Side-chain replacements in a minibinder against a bS18 acetyltransferase

Our target is the [ribosomal protein bS18]-alanine N-acetyltransferase of a Syntrophaceae bacterium.

Target sequence: MIMDDIDEIVSIENSSFPSPWSRDIFMRELQIPVSRSLVAKKHKNRNKEIAGYVIYWIIAEEVQVHKVAVKKEVRNSGVATELIGEMLRLSLQEGARVCTLEVGHSNEIAKKLYEKFGFVITEVRKGYYQESGDDALIMCVDLKS

Starting binder: NDLREYIRQIFRIAERLARRLAKRGKTLRVRKEYDDDGNLRQFSIEADDFVLIIEVDDDGDDFELRAYPA

Computed backbone of the complex, before any changes:
Amino acid sequence: MIMDDIDEIVSIENSSFPSPWSRDIFMRELQIPVSRSLVAKKHKNRNKEIAGYVIYWIIAEEVQVHKVAVKKEVRNSGVATELIGEMLRLSLQEGARVCTLEVGHSNEIAKKLYEKFGFVITEVRKGYYQESGDDALIMCVDLKS
Amino acid sequence: NDLREYIRQIFRIAERLARRLAKRGKTLRVRKEYDDDGNLRQFSIEADDFVLIIEVDDDGDDFELRAYPA
């Protein structure tokens, strides 16, 4: 993710989440030393368009995923799989050993995707999301083979 | 409202990181400071090989994050 990406990312964010990150939050993530971000681009007509993004932190050999989004029109086309796979690959190269994320208990599609990468549930936080009242699943995967 | 929610998210993630590292047997000091309303204002993890500090400003409108790998 670079500065030129942010307007497209904000557009996807606004259409994907009930409490979207603002432009200022994405700009702040570019300045956080432990933050990493990946953007998936796809050709549309004569231009490349952003299809999805992932934002994560690497601290003490641990990856913490902050945000994953895929443009609604290209969901189920492998974009999230590519983003997560590349995040894990790059993080392993940086010396990370574990990746941790949160997912809503009711989000079966995301849960199944993470299970394909070997993520397992390690904790359940009841009523974690204030707006929906949904529980949070904490999922982890070891990056060492 | 989004910045305050984002600050809560990064504190939540930092607290989870501290619990995970402690369960792995890492020696660390965790410090938490709260404002008068009971909101977390500062969180720090100090270990032999890194320091993480998250501080919210006096107005609650901004934050700083510092990380020092060993």
């Amino acid at each position: 993710m670079i500065m030129d990406d942010i307007d497209e990312i904000v557009s996807i964010e606004n259409s994907s989440f009930p409490s979207p990150w603002s432009r200022d939050i994405f700009m702040r993530e570019l300045q956080i030393p432990v933050s990493r971000s990946l953007v998936a681009k796809k050709h549309k007509n004569r231009n490349k368009e952003i299809a999805g993004y992932v934002i994560y932190w690497i601290i003490a050999e641990e990856v913490q995923v902050h945000k994953v989004a895929v443009k609604k029109e290209v969901r189920n086309s492998g974009v999230a799989t590519e983003l997560i796979g590349e995040m894990l690959r790059l993080s392993l190269q940086e010396g990370a050993r574990v990746c941790t994320l949160e997912v809503g208990h009711s989000n079966e599609i995301a849960k199944k995707l993470y299970e394909k990468f070997g993520f397992v549930i390690t904790e359940v936080r009841k009523g974690y999301y204030q707006e929906s009242g949904d529980d949070a699943l904490i999922m982890c995967v070891d990056l060492k083979s | 409202n989004d910045l305050r929610e984002y600050i809560r998210q990064i504190f939540r993630i930092a607290e989870r990181l501290a619990r995970r590292l402690a369960k792995r047997g890492k020696t660390l000091r965790v410090r938490k400071e709260y404002d008068d309303d009971g909101n977390l204002r500062q969180f720090s993890i100090e270990a032999d090989d890194f320091v993480l500090i998250i501080e919210v400003d006096d107005d609650g409108d901004d934050f700083e994050l510092r990380a020092y790998p060993a």

Every structure and binding outcome here is a computational prediction, and none has been measured.

Each mutant is built on the best design so far, which I call the template. We begin with R19D and R24Y, in the binder's helix. R19 forms a salt bridge with target E123, near target R125, while R24 pairs with target E61 and E62. The modelled interaction loses strength against the template. D19 finds no lasting partner, Y24 only grazes the surface, and binder R20 leaves target T100. The lost salt bridges probably matter, though we cannot separate the replacements.

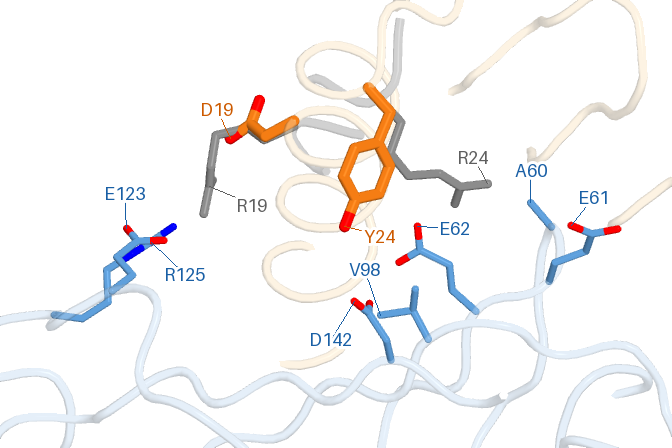
R19D and R24Y near target E61, E62, E123 and R125, with old side chains gray, new ones orange and target residues blue. Throughout, dashed lines are the polar contacts of just the one model drawn; only those that persist from model to model count as bonds in the text.

Now take Y6N. This helix tyrosine rests against target W21, I25 and E29, and hydrogen bonds to E29. The replacement is predicted to be detrimental to binding. Asparagine keeps I25 and bonds to target R28, but gives up W21 and E29, presumably because a small amide cannot span the patch the ring covers.

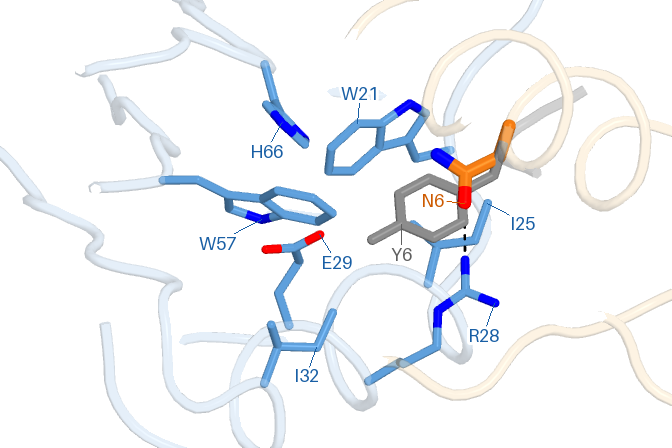
Y6N among target W21, I25, R28 and E29.

The next mutant pairs R19K, at the arginine that bridges to target E123, with F50Y, at a third-strand ring lying on target I59 and A60. Predicted recognition of the target is poorer than in the template. Tyrosine preserves the packing, but lysine loses the bridge while staying near the positive target R125, and binder R20 again leaves target T100. I suspect the lysine, although neither replacement is tested alone.

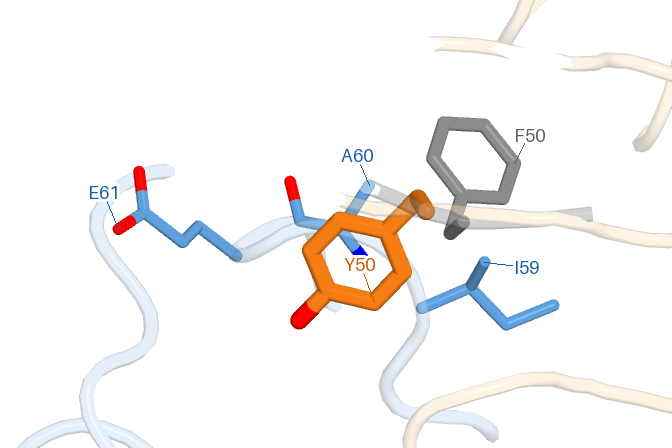
F50Y beside target I59, A60 and E61.

Consider I10F with R20K, both in the helix. I10 touches target W57, while R20 lies along target E62 and T100, making a salt bridge and a hydrogen bond. The pair seems to diminish predicted affinity sharply. F10 adds contact with target I32 and H66, K20 keeps the polar links without the packing, and binder L21 leaves target A60. Crowding by the ring, the loss of arginine's broad surface, or both could be responsible.

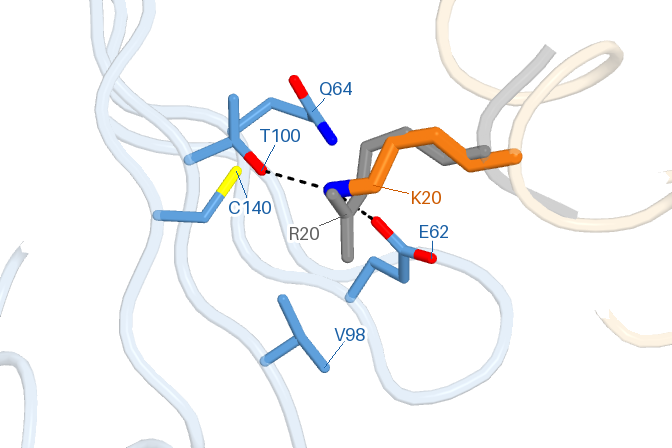
R20K with target E62, Q64 and T100.

In the binder's fourth strand, L65I alters a leucine that sits against target I32 and W57. Checked in silico, it looks like a wash. Isoleucine meets the same residues, so this hydrophobic patch apparently accepts either shape. We keep the starting template.

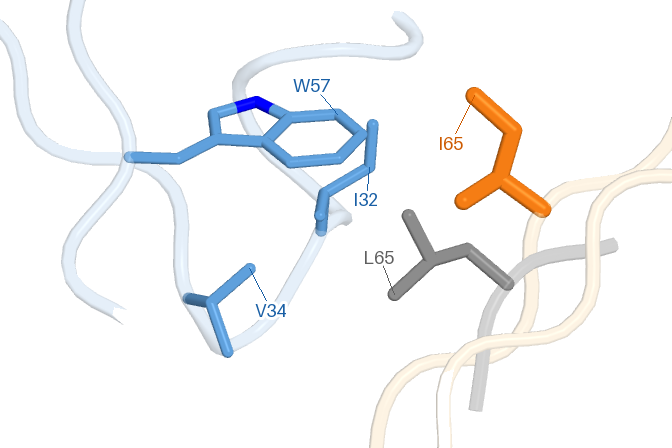
L65I against target I32, V34 and W57.

L3F changes a residue early in the helix that only brushes target I25. The computed interaction keeps the strength of the template. Phenylalanine settles onto target I25 and R28, but binder L65 loses target I32, so the changes may cancel. L3 stays.

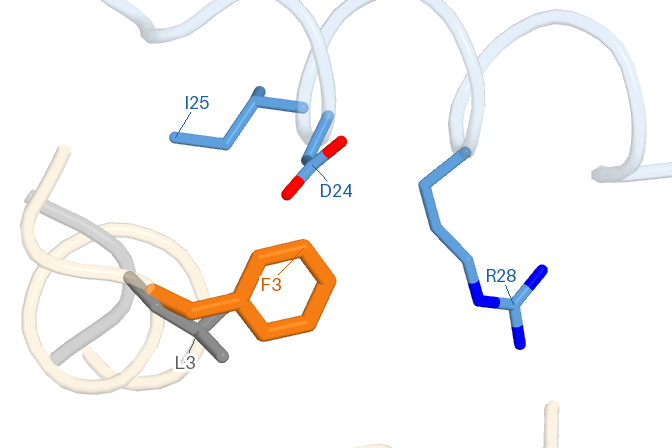
L3F near target D24, I25 and R28.

Next is F63Y, in the fourth strand. F63 lies against target R28 and I32, and its backbone hydrogen bonds to R28. Predicted recognition is greatly improved, and this mutant becomes the template. Tyrosine keeps the R28 contacts, loses I32 and shows no new hydrogen bond, so the local contacts do not explain the gain. Farther away, binder D2 leaves target S22 and I25 to join binder E5 on target S19, and binder Q9 bonds to target W21. That resettling may contribute.

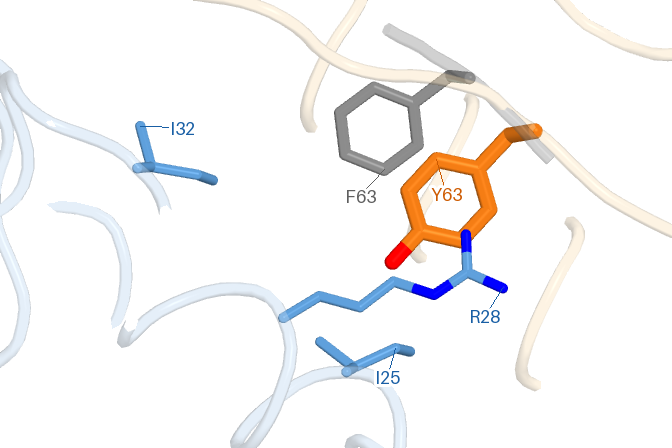
F63Y with target I25, R28 and I32.

F43I takes us to the second strand, where F43 has no persistent contact with the target. It seems to leave predicted affinity intact. Isoleucine is also out of reach, which probably explains the indifference, although binder I10 loses touch with target W57. We do not carry it forward.

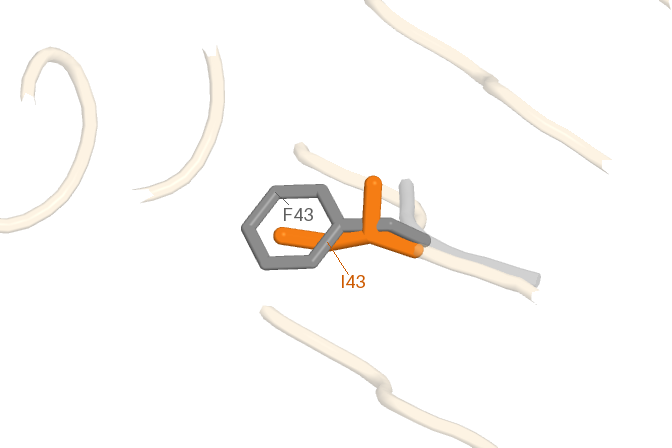
F43I, with no target residue close enough to draw.

Now we combine R12W and K26I. In the helix, R12 makes a salt bridge to target E102 and both leans on and hydrogen bonds to target Y128; K26, in a loop, touches target A60. In silico, this looks like a downgrade. I26 keeps its contact, and tryptophan spreads over target E102, R125, Y128 and I138 without the polar links. Broader packing may be a poor trade for charge pairing, but K26I could share the blame.

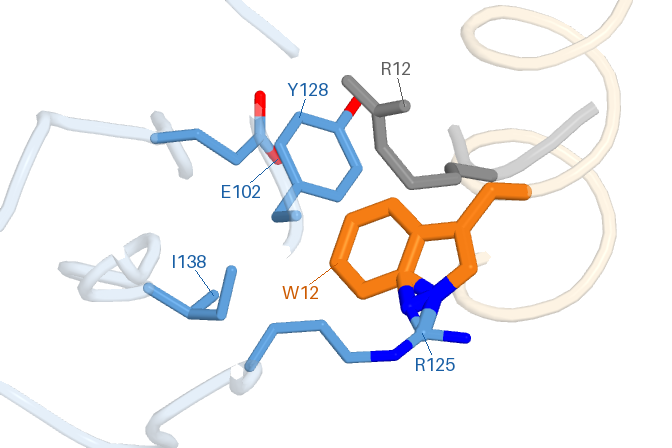
R12W among target E102, R125, Y128 and I138.

A67V and Y68I are neighbors in the fourth strand. A67 skims target I32, P33 and V34, and Y68 rests on P33. The predicted interaction is weaker than the template's. Valine engages V34, but I68 loses the target, and binder D2 and E5 leave target S19. Aromatic rings pack well against proline, so removing this one may be part of the cost.

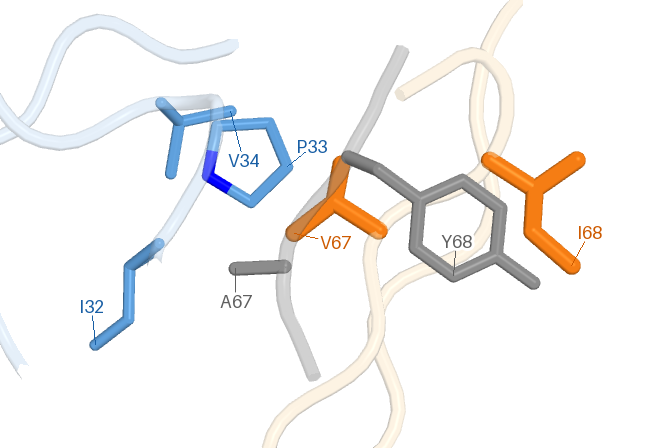
A67V and Y68I beside target I32, P33 and V34.

What about Y6S with Y63W? In this template, Y6 covers target W21 and I25, and Y63 holds target R28. The pair is expected to be detrimental to binding. The binder shifts its pose, with S6 bonding to target D24 and W63 lying across I25 and R28. As with Y6N, a small residue gives up W21, which suggests that the ring matters, though tryptophan's bulk could also drive the shift.

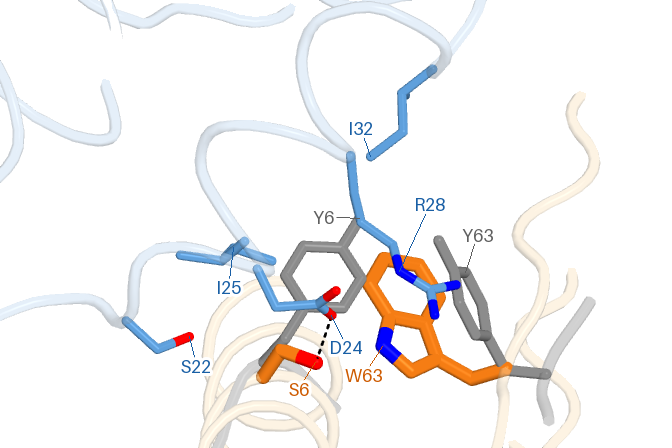
Y6S and Y63W near target D24, I25 and R28, with the old binder laid onto the new pose.

Y63R puts a positive charge where tyrosine lies against target R28. Modelled recognition is far poorer than in the template. The backbone hydrogen bond survives, but the side-chain packing goes, as do the binder's contacts with target S19. A flat aromatic face probably suits R28 much better than another arginine does.

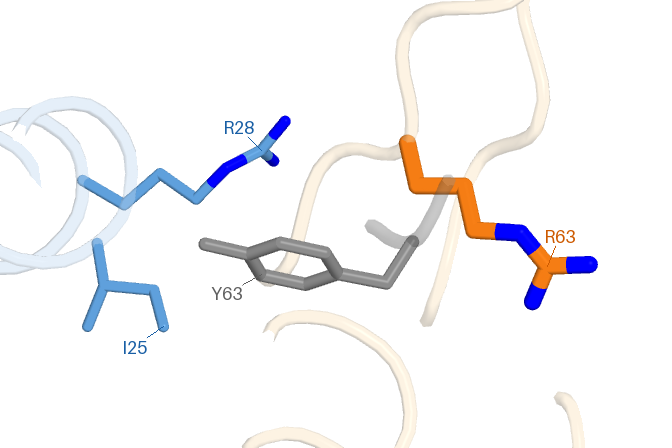
Y63R beside target I25 and R28.

In the adjoining binder loop, D62S replaces an aspartate that forms a salt bridge with the same target R28. It seems to diminish computed affinity greatly. Serine makes no stable contact, and the binder again leaves target S19. Since this replacement stands alone, it argues that the charge pair is an important anchor.

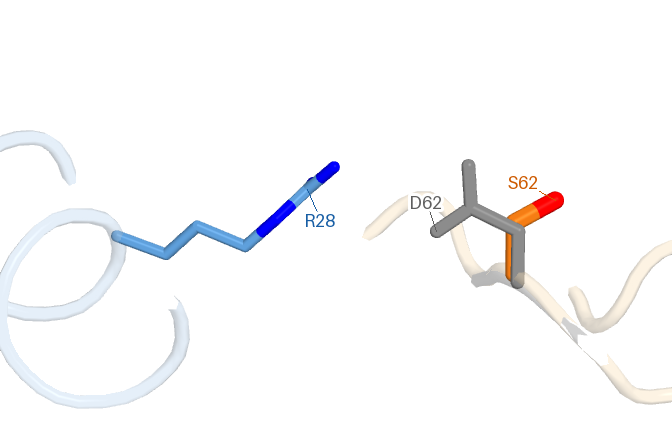
D62S with target R28.

Back in the helix, L21Y changes a leucine tucked against target A60 and E62. The calculation makes this look like a step down. Tyrosine retains only A60, so perhaps a long, rigid ring fits here less well than a compact aliphatic group.

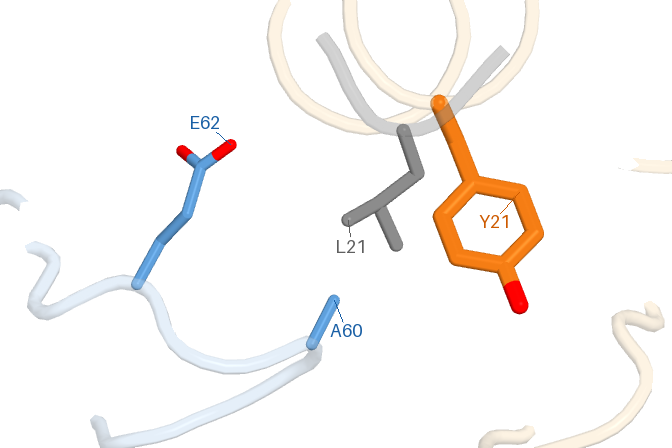
L21Y next to target A60 and E62.

L21F changes that leucine again, now together with R24F. Here R24 bridges to target E62 and hydrogen bonds to the backbone of target A60. The modelled interaction loses a great deal of strength. F21 touches only A60, F24 has no lasting contact, and binder L17 slips off target I59. Plausibly an awkward ring at 21 compounds the loss of a positive charge facing an acidic patch.

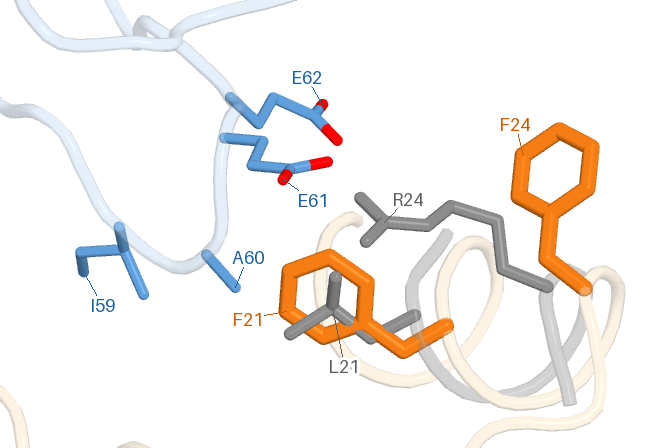
L21F and R24F near target I59, A60, E61 and E62.

Now we try A67V by itself, at the alanine that skims target I32, P33 and V34. It is predicted to be detrimental relative to the template. Valine gains packing with V34, but binder L52 leaves target W57 and binder E5 leaves target S19. In this template, the extra bulk may disturb how the binder sits.

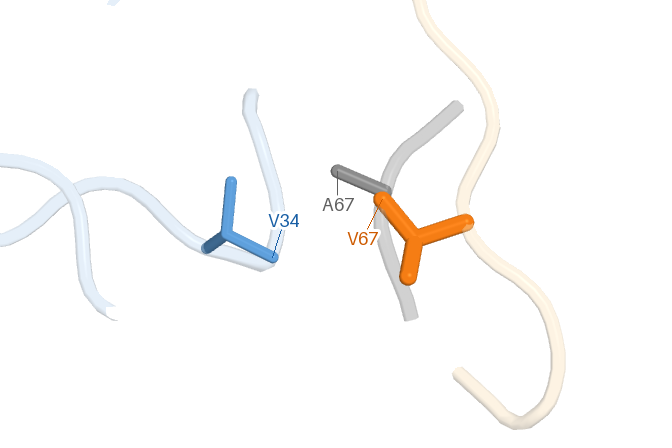
A67V beside target V34, with the old binder laid onto the new pose.

Take I10K with L65I. Both original residues touch target W57, and L65 also meets target I32. Predicted recognition is improved, and both replacements enter the template. K10 keeps W57, forms a salt bridge with target E29, and both rests on and hydrogen bonds to target H66, while I65 preserves leucine's contacts. Lysine's hydrocarbon stem and charged tip seem suited to this mixed surface. It is the likelier cause, since L65I alone is neutral, albeit on an earlier template.

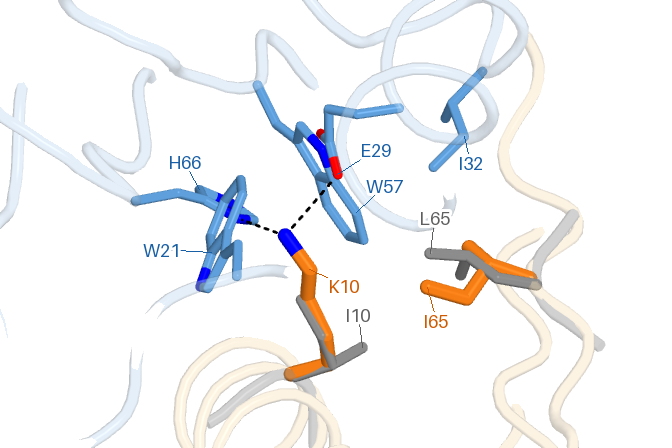
I10K and L65I among target E29, I32, W57 and H66.

Another mutant combines Q42F and A67V. Q42, in the second strand, has no regular target partner, while A67 now sits against target V34. The pair seems to leave modelled affinity intact and is not kept. F42 stays clear of the target, V67 holds V34, and binder Y68 loses target P33. Valine's earlier penalty may depend on the template, or Q42F may offset it.

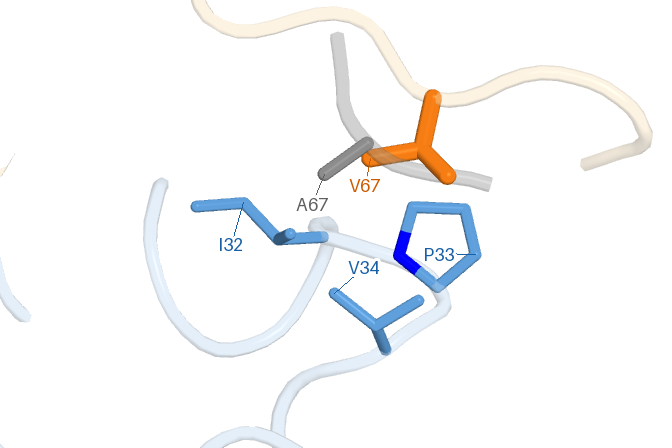
A67V with target I32, P33 and V34.

E64S changes a fourth-strand glutamate that has no sustained contact with the target. Checked in silico, it comes out about even. Serine makes no such contact either, so this side chain probably contributes little to the interface, and the template stands.

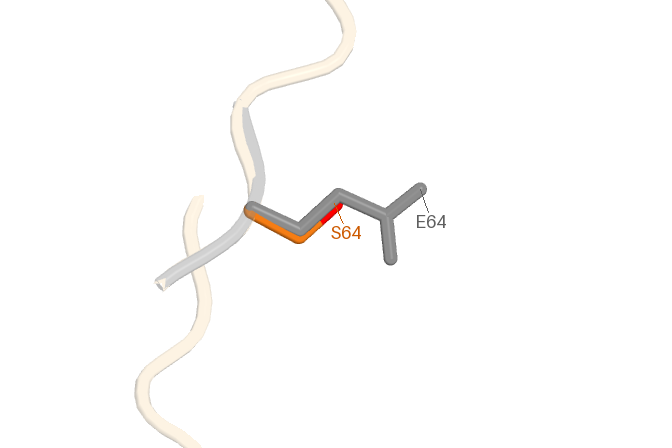
E64S, with no target residue near enough to show.

The best design therefore carries I10K, F63Y and L65I. Its interface is confidently modelled, and it is predicted to bind far better than the starting binder.

Final binder: NDLREYIRQKFRIAERLARRLAKRGKTLRVRKEYDDDGNLRQFSIEADDFVLIIEVDDDGDDYEIRAYPA

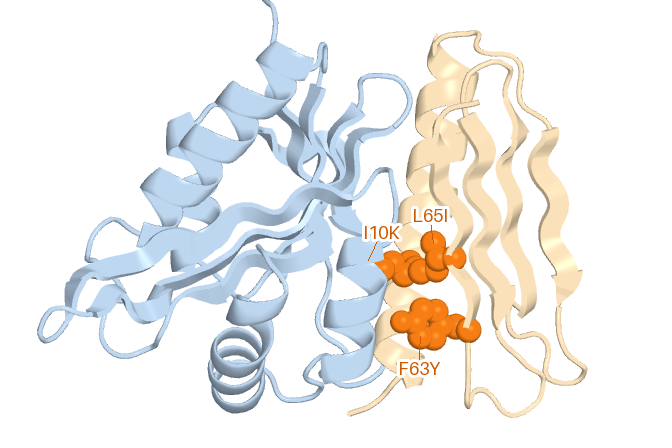
The final complex, with the target pale blue, the binder pale orange, and the side chains from I10K, F63Y and L65I as orange spheres.

So what does this target want? Around target R28, the predictions favor an acidic residue at binder position 62 and tyrosine at 63. Near target E29, they favor tyrosine at 6, covering target W21 and I25, and probably lysine at 10, which also reaches target W57 and H66. Along the helix, they favor keeping arginines at 12, 16, 19, 20 and 24 opposite target E102, E123 and E62, though that evidence comes from paired replacements and R16 is never varied. Hydrophobic residues complete the fit, with leucine at 21 on target A60, L17 and F50 on target I59, and leucine or isoleucine at 65 on target I32 and W57.

The predictions disfavor removing the charge at binder position 62, placing arginine at 63, shrinking 6 or putting a ring at 21, and they offer no reward for valine at 67. Several mutants gain packing and still fare no better, so the predicted preference is for added contact that leaves the existing salt bridges and aromatic anchors in place.